Engineer: The target is a PIN domain-containing protein from Clostridia, possibly just one domain of it, with this sequence: MPVRLNVCSMNKKPKVFLDACCWIAAAISPDGGSAKILKLAKAGYIQIVVTKEILIEAHRNIKEDKKNGKKALTRFYCELQTTKIITVDEPTNEEKDCWRSLVAEKDCHVLAGAYKANADFLVSLDKKHILTEKVKKEFPIPVMDTKEFLTEILSNF

The starting design is a 65-residue minibinder: MLKELFKNPETFKKAFEIIVENGIFELFDKFLKERGYSLIDVFLSGRDLAAEKLGDFFVYYYKKQ

How does it sit?

Analyst: It lies against a mostly helical face. Binder F16, F25, L39, I40 and F43 surround target Y77, and binder L44 rests on target L55, L80 and I85. Binder E26 and D41 form salt bridges with target K63 and K52, respectively. All structures and binding effects here are predictions and may be mistaken.

Engineer: What does K13Y+L39I do?

Analyst: Computed binding goes up, and this variant becomes the reference. Binder K13 packs on target C78, while tyrosine's broad ring also reaches target Q81. Binder I39 touches target Y77 as leucine does, and binder R47 loses its hydrogen bond to Q81. The wider ring contact may help, but neither substitution is isolated.

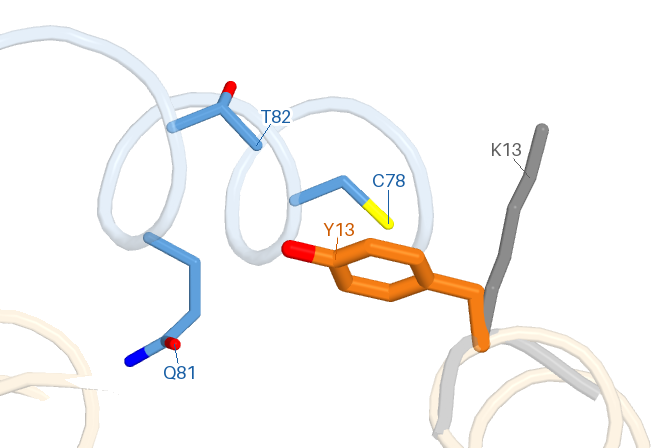
K13Y beside target C78, Q81 and T82, with the old side chain gray, the new one orange and target residues blue. In every panel, a dashed line is a polar contact in that particular model; some don't hold up in repeat predictions, and the text doesn't count them.

Engineer: And E21M+I39Y?

Analyst: It falls far behind in the prediction and is dropped. In the reference, binder E21 packs on target K70 with a backbone hydrogen bond, and binder I39 touches target Y77. The variant cannot be placed reliably, so there are no new contacts to explain the result.

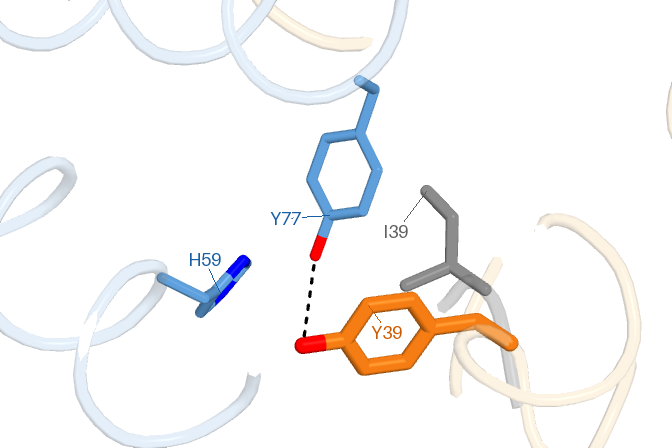
I39Y with target H59 and Y77.

Engineer: What about A50S?

Analyst: It outperforms the reference in silico and replaces it. Binder A50 only grazes target Q81, whereas serine's hydroxyl hydrogen-bonds to it, and binder R47 regains its own bond there. A small polar group probably suits the edge of that glutamine.

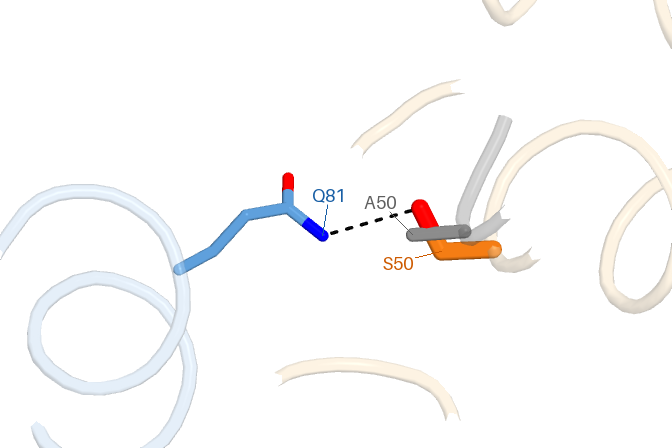
A50S with target Q81.

Engineer: How does F6L+S38D fare?

Analyst: It is expected to help, and both substitutions carry forward. Binder position 6 has no lasting target contact either way. Nor does binder S38, but aspartate there forms a salt bridge with target K52, which binder I40 now touches too. Binder F43 loses its packing on target Q81, and binder S50 its hydrogen bond. The added charge pair is a plausible cause, though F6L may contribute.

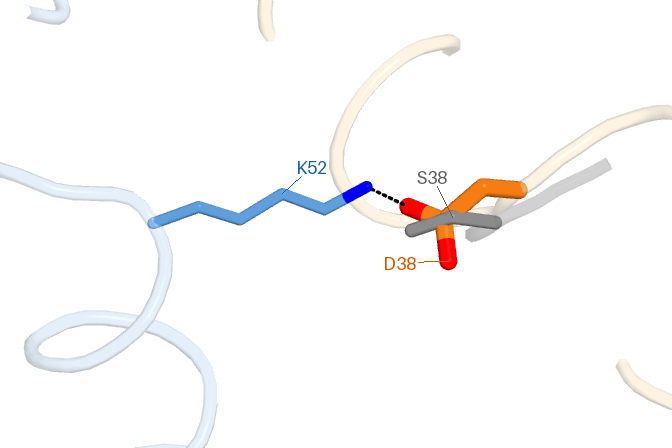
S38D with target K52.

Engineer: What happens with F25W+D41N?

Analyst: Computed binding goes down sharply, so the reference stays. Binder F25 touches target H59, L73 and Y77, but the larger tryptophan keeps only L73. Binder D41's salt bridge with target K52 becomes a hydrogen bond from neutral asparagine, and the bridge from binder E26 to target K63 disappears. Poorer ring fit and lost charge pairing could both matter.

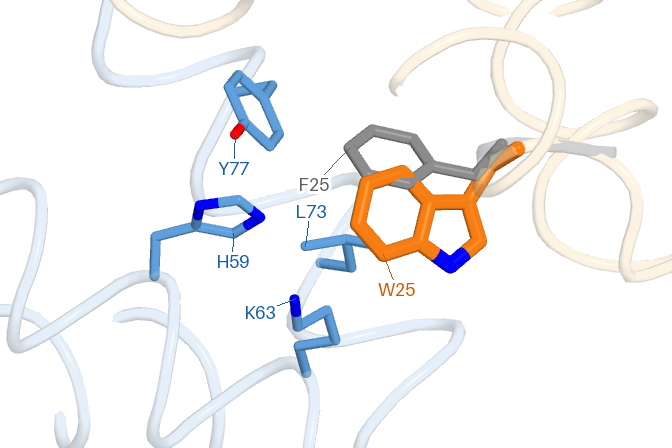
F25W with target H59, K63, L73 and Y77.

Engineer: And F12N+F16W?

Analyst: This pair underperforms badly in silico and is set aside. Binder F12 packs on target Q81, which the small, polar asparagine hardly reaches. Binder F16 spans target T74 and Y77, while tryptophan keeps only Y77. Binder R47 also leaves Q81. Either substitution could be disturbing the packing along this target helix.

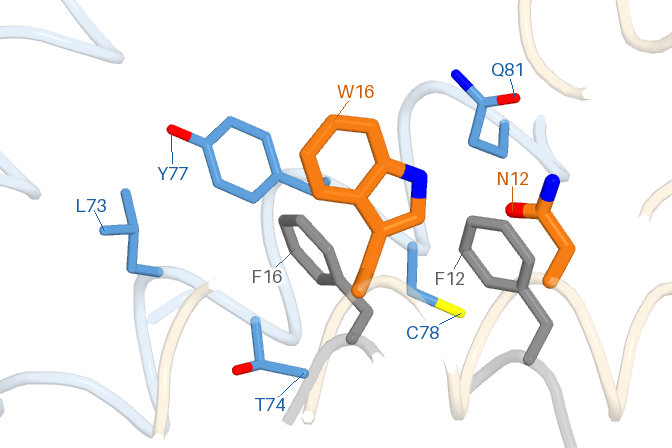
F16W and F12N with target L73, T74, Y77, C78 and Q81.

Engineer: What does E26Y do?

Analyst: It is expected to hurt and is not kept. Binder E26 pairs with target K63, whereas uncharged tyrosine finds no stable partner. Binder S50 regains its bond to target Q81, but that apparently does not make up for the salt bridge.

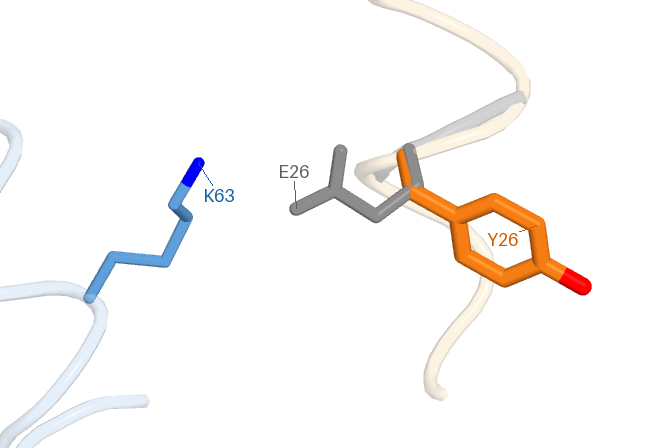
E26Y with target K63.

Engineer: How about F12Y?

Analyst: It comes out far behind in the prediction, and F12 stays. Both rings pack on target Q81, but other contacts go: binder Y13 with target T74, binder V20 with target L73, and binder E21's backbone bond with target K70. The added hydroxyl may be hard to accommodate and shift the binder's second helix, which carries all these positions.

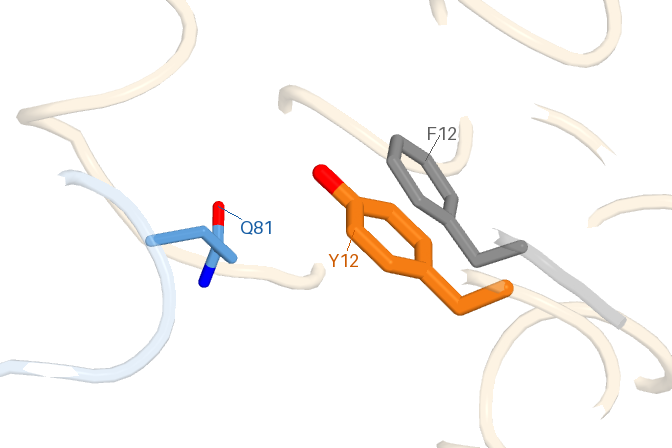
F12Y with target Q81.

Engineer: And P9E+I19L?

Analyst: Computed binding goes up, giving a new reference. Binder P9 has no consistent target contact, but glutamate packs on target T82. Binder position 19 stays off the interface. Binder F12 adds target C78, and binder F43 picks up target L80 and Q81. Replacing proline might let the helix settle closer, although I19L could act through the binder's own packing.

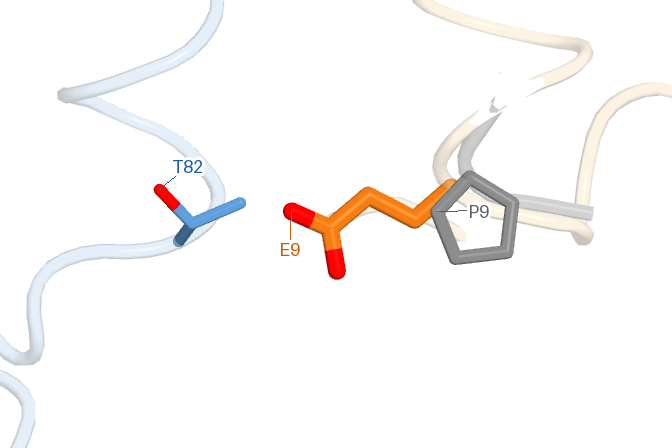
P9E with target T82.

Engineer: What does E21Q change?

Analyst: Computed binding holds level, and the reference is unchanged. Binder Q21 keeps glutamate's packing and backbone hydrogen bond with target K70. A backbone bond needs no side-chain charge, which probably explains the tolerance.

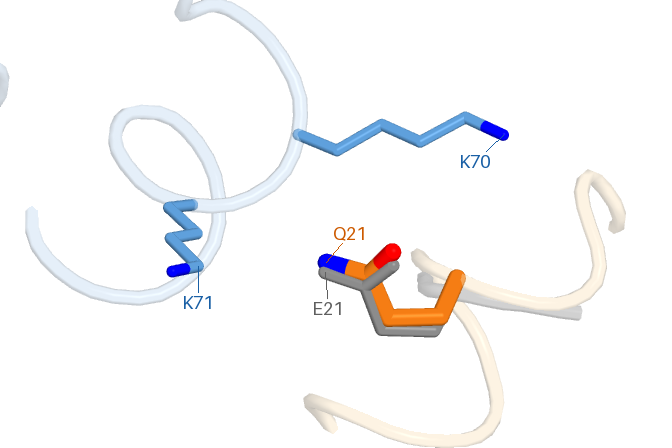
E21Q with target K70 and K71.

Engineer: And D41E?

Analyst: It ties in silico, so D41 remains. At this binder position, the longer glutamate keeps the salt bridge with target K52 and adds packing against it. The charge seems to matter more than the reach.

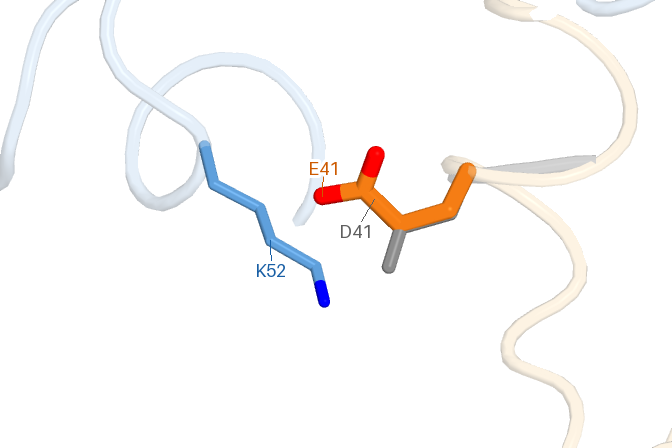
D41E with target K52.

Engineer: How does F12I+F25M fare?

Analyst: It underperforms in silico and is dropped. Binder I12 touches target Q81 and T82, where phenylalanine covers C78 and Q81. Binder M25 keeps target Y77 but gives up the ring's contacts with target H59 and L73. Binder E26 loses its salt bridge, and binder E9 comes near the like-charged target E79. Greasy side chains alone may not replace these flat rings, though the two effects cannot be separated.

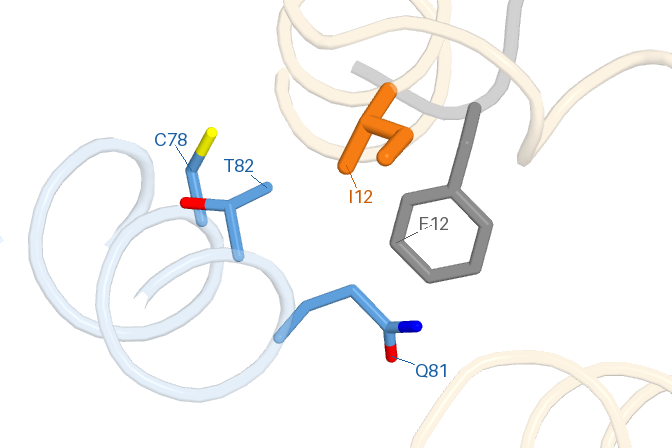
F12I with target C78, Q81 and T82.

Engineer: What about F43Y+R47F?

Analyst: It is expected to hurt considerably, and neither substitution is kept. Binder Y43 retains phenylalanine's contacts with target Y77 and Q81 but loses L80. Binder F47 still packs on Q81, yet its ring cannot make arginine's hydrogen bond. A hydroxyl near a nonpolar patch and a missing donor are both possible costs.

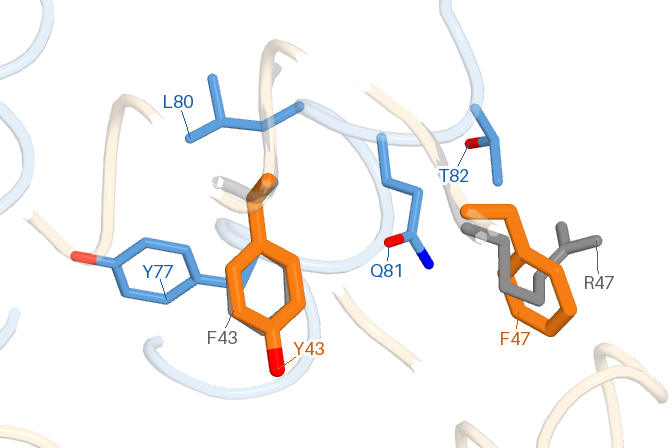
F43Y and R47F with target Y77, L80, Q81 and T82.

Engineer: And E21Q+I40F?

Analyst: The prediction is about even, so the reference stands. Binder Q21 again preserves the contacts with target K70. Binder F40 keeps isoleucine's contacts with target L55, I56 and Y77 and trades K52 for F76. Meanwhile binder F43 loses target L80 and Q81, and binder L44 loses L55, so gains and losses may cancel.

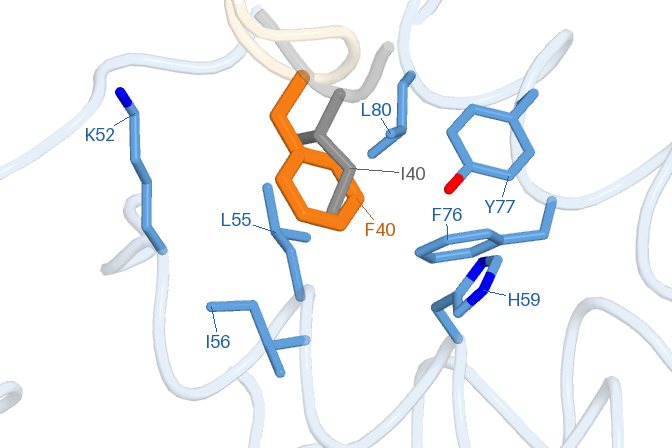
I40F with target K52, L55, I56, H59, F76, Y77 and L80.

Engineer: What happens with E26Q+I39V?

Analyst: Computed binding goes down, and the variant is set aside. Binder Q26 loses glutamate's salt bridge with target K63, while binder V39 still touches target Y77. Binder F12 also comes away from target C78 and Q81. Together with E26Y, this suggests that position 26 needs its charge, although the smaller valine may share the cost.

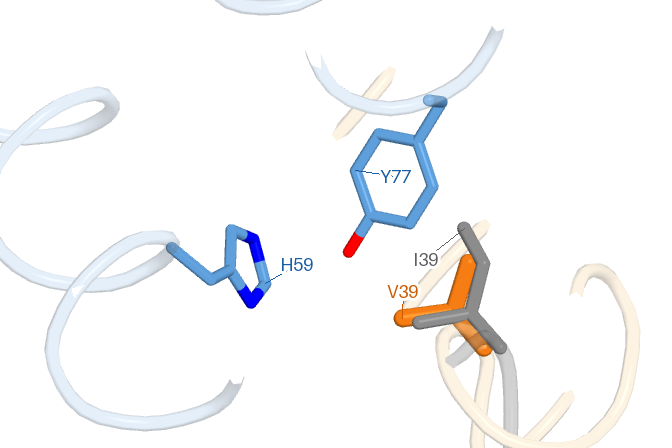
I39V with target H59 and Y77.

Engineer: How about I39F+L44V?

Analyst: It lands far behind in the prediction and is dropped. Binder F39 adds target H59 to isoleucine's contact with Y77, but binder F25 loses H59 and L73. Shorter than leucine, binder V44 keeps target I85 and gains T87 while losing L55 and L80. A ring at 39 may crowd F25, which would fit the I39Y result, but both rings come paired with another substitution.

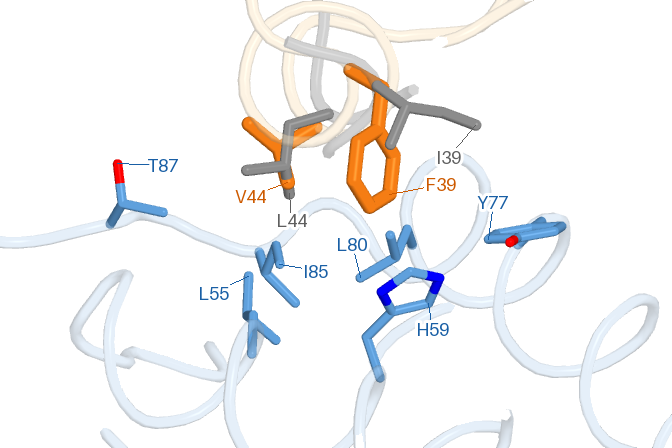
L44V and I39F with target L55, H59, Y77, L80, I85 and T87.

Engineer: What does I40F do alone?

Analyst: Computed binding is essentially unchanged, and I40 stays. Binder F40 leaves target K52 and reaches F76 and L80, while binder F43 loses L80 and Q81 and binder L44 loses L55. The ring seems to take over surface from its neighbours for no net gain.

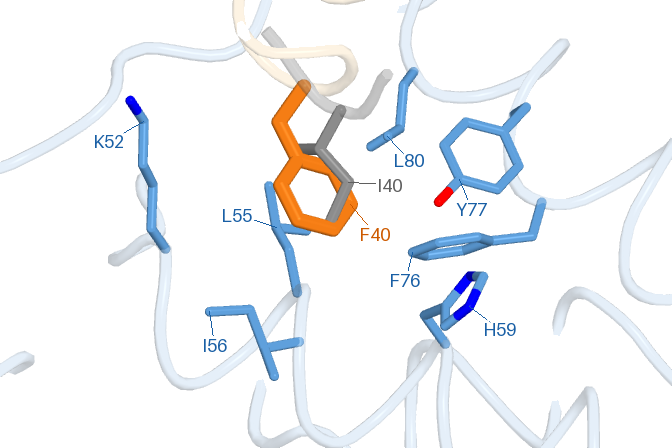
I40F with target K52, L55, I56, H59, F76, Y77 and L80.

Engineer: And M1S+I40F?

Analyst: It too draws level in silico and is not adopted. Binder position 1 makes no sustained target contact as methionine or serine, and binder F40 repeats the same exchange with its neighbours. The terminal substitution appears to matter little.

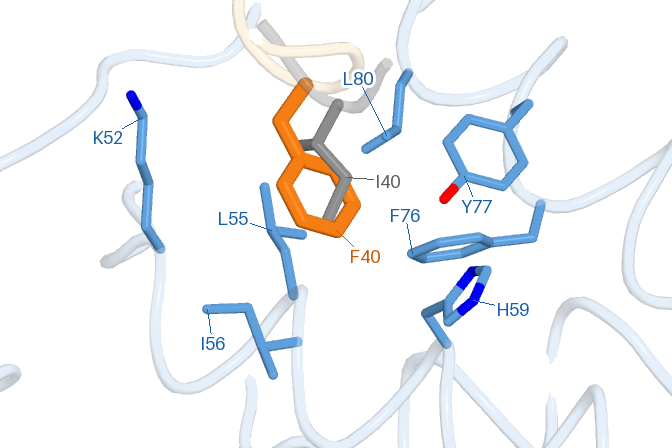
I40F among target K52, L55, I56, H59, F76, Y77 and L80.

Engineer: Which design is best overall?

Analyst: The one carrying F6L+P9E+K13Y+I19L+S38D+L39I+A50S. It comes out far ahead of the start in the prediction, with a confidently modelled interface.

Its sequence is: MLKELLKNEETFYKAFEILVENGIFELFDKFLKERGYDIIDVFLSGRDLSAEKLGDFFVYYYKKQ

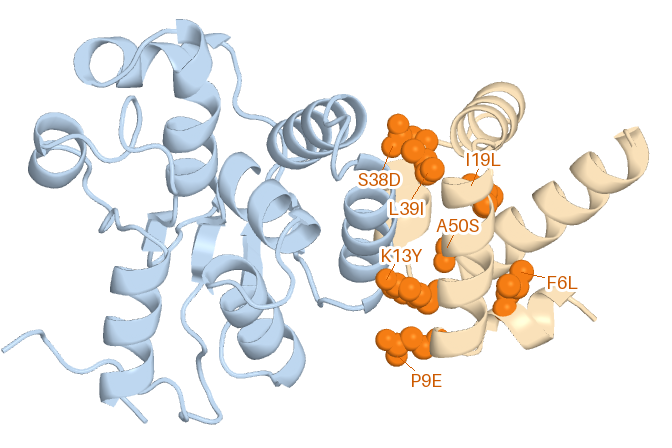
The whole final complex, with the target pale blue, the binder pale orange and side chains that differ from the start as orange spheres.

Engineer: What does this target want from a binder?

Analyst: The predictions favor close nonpolar packing around target Y77 and the helix that carries it. That means phenylalanine at binder positions 12, 16, 25 and 43, with F12 the best supported, plus a medium aliphatic side chain at 39 and leucine at 44. Binder position 40 takes isoleucine or phenylalanine. Binder Y13 and E9 extend the contact along the same target helix, though each arrives with another substitution.

Around that core, they favor acids at binder 38 and 41 for target K52 and at binder 26 for target K63. Either acid serves at 41, while the charge at binder 21 is dispensable. Target Q81 suits hydrogen-bonding partners such as binder R47 and S50, although those bonds come and go between variants.

The predictions argue against a hydroxyl on the ring at binder 12 and against removing the charge at 26. More tentatively, since the evidence comes from pairs, they discourage tryptophan at 16 or 25, rings at 39, tyrosine at 43, phenylalanine at 47, a neutral side chain at 41 and a shorter one at 44.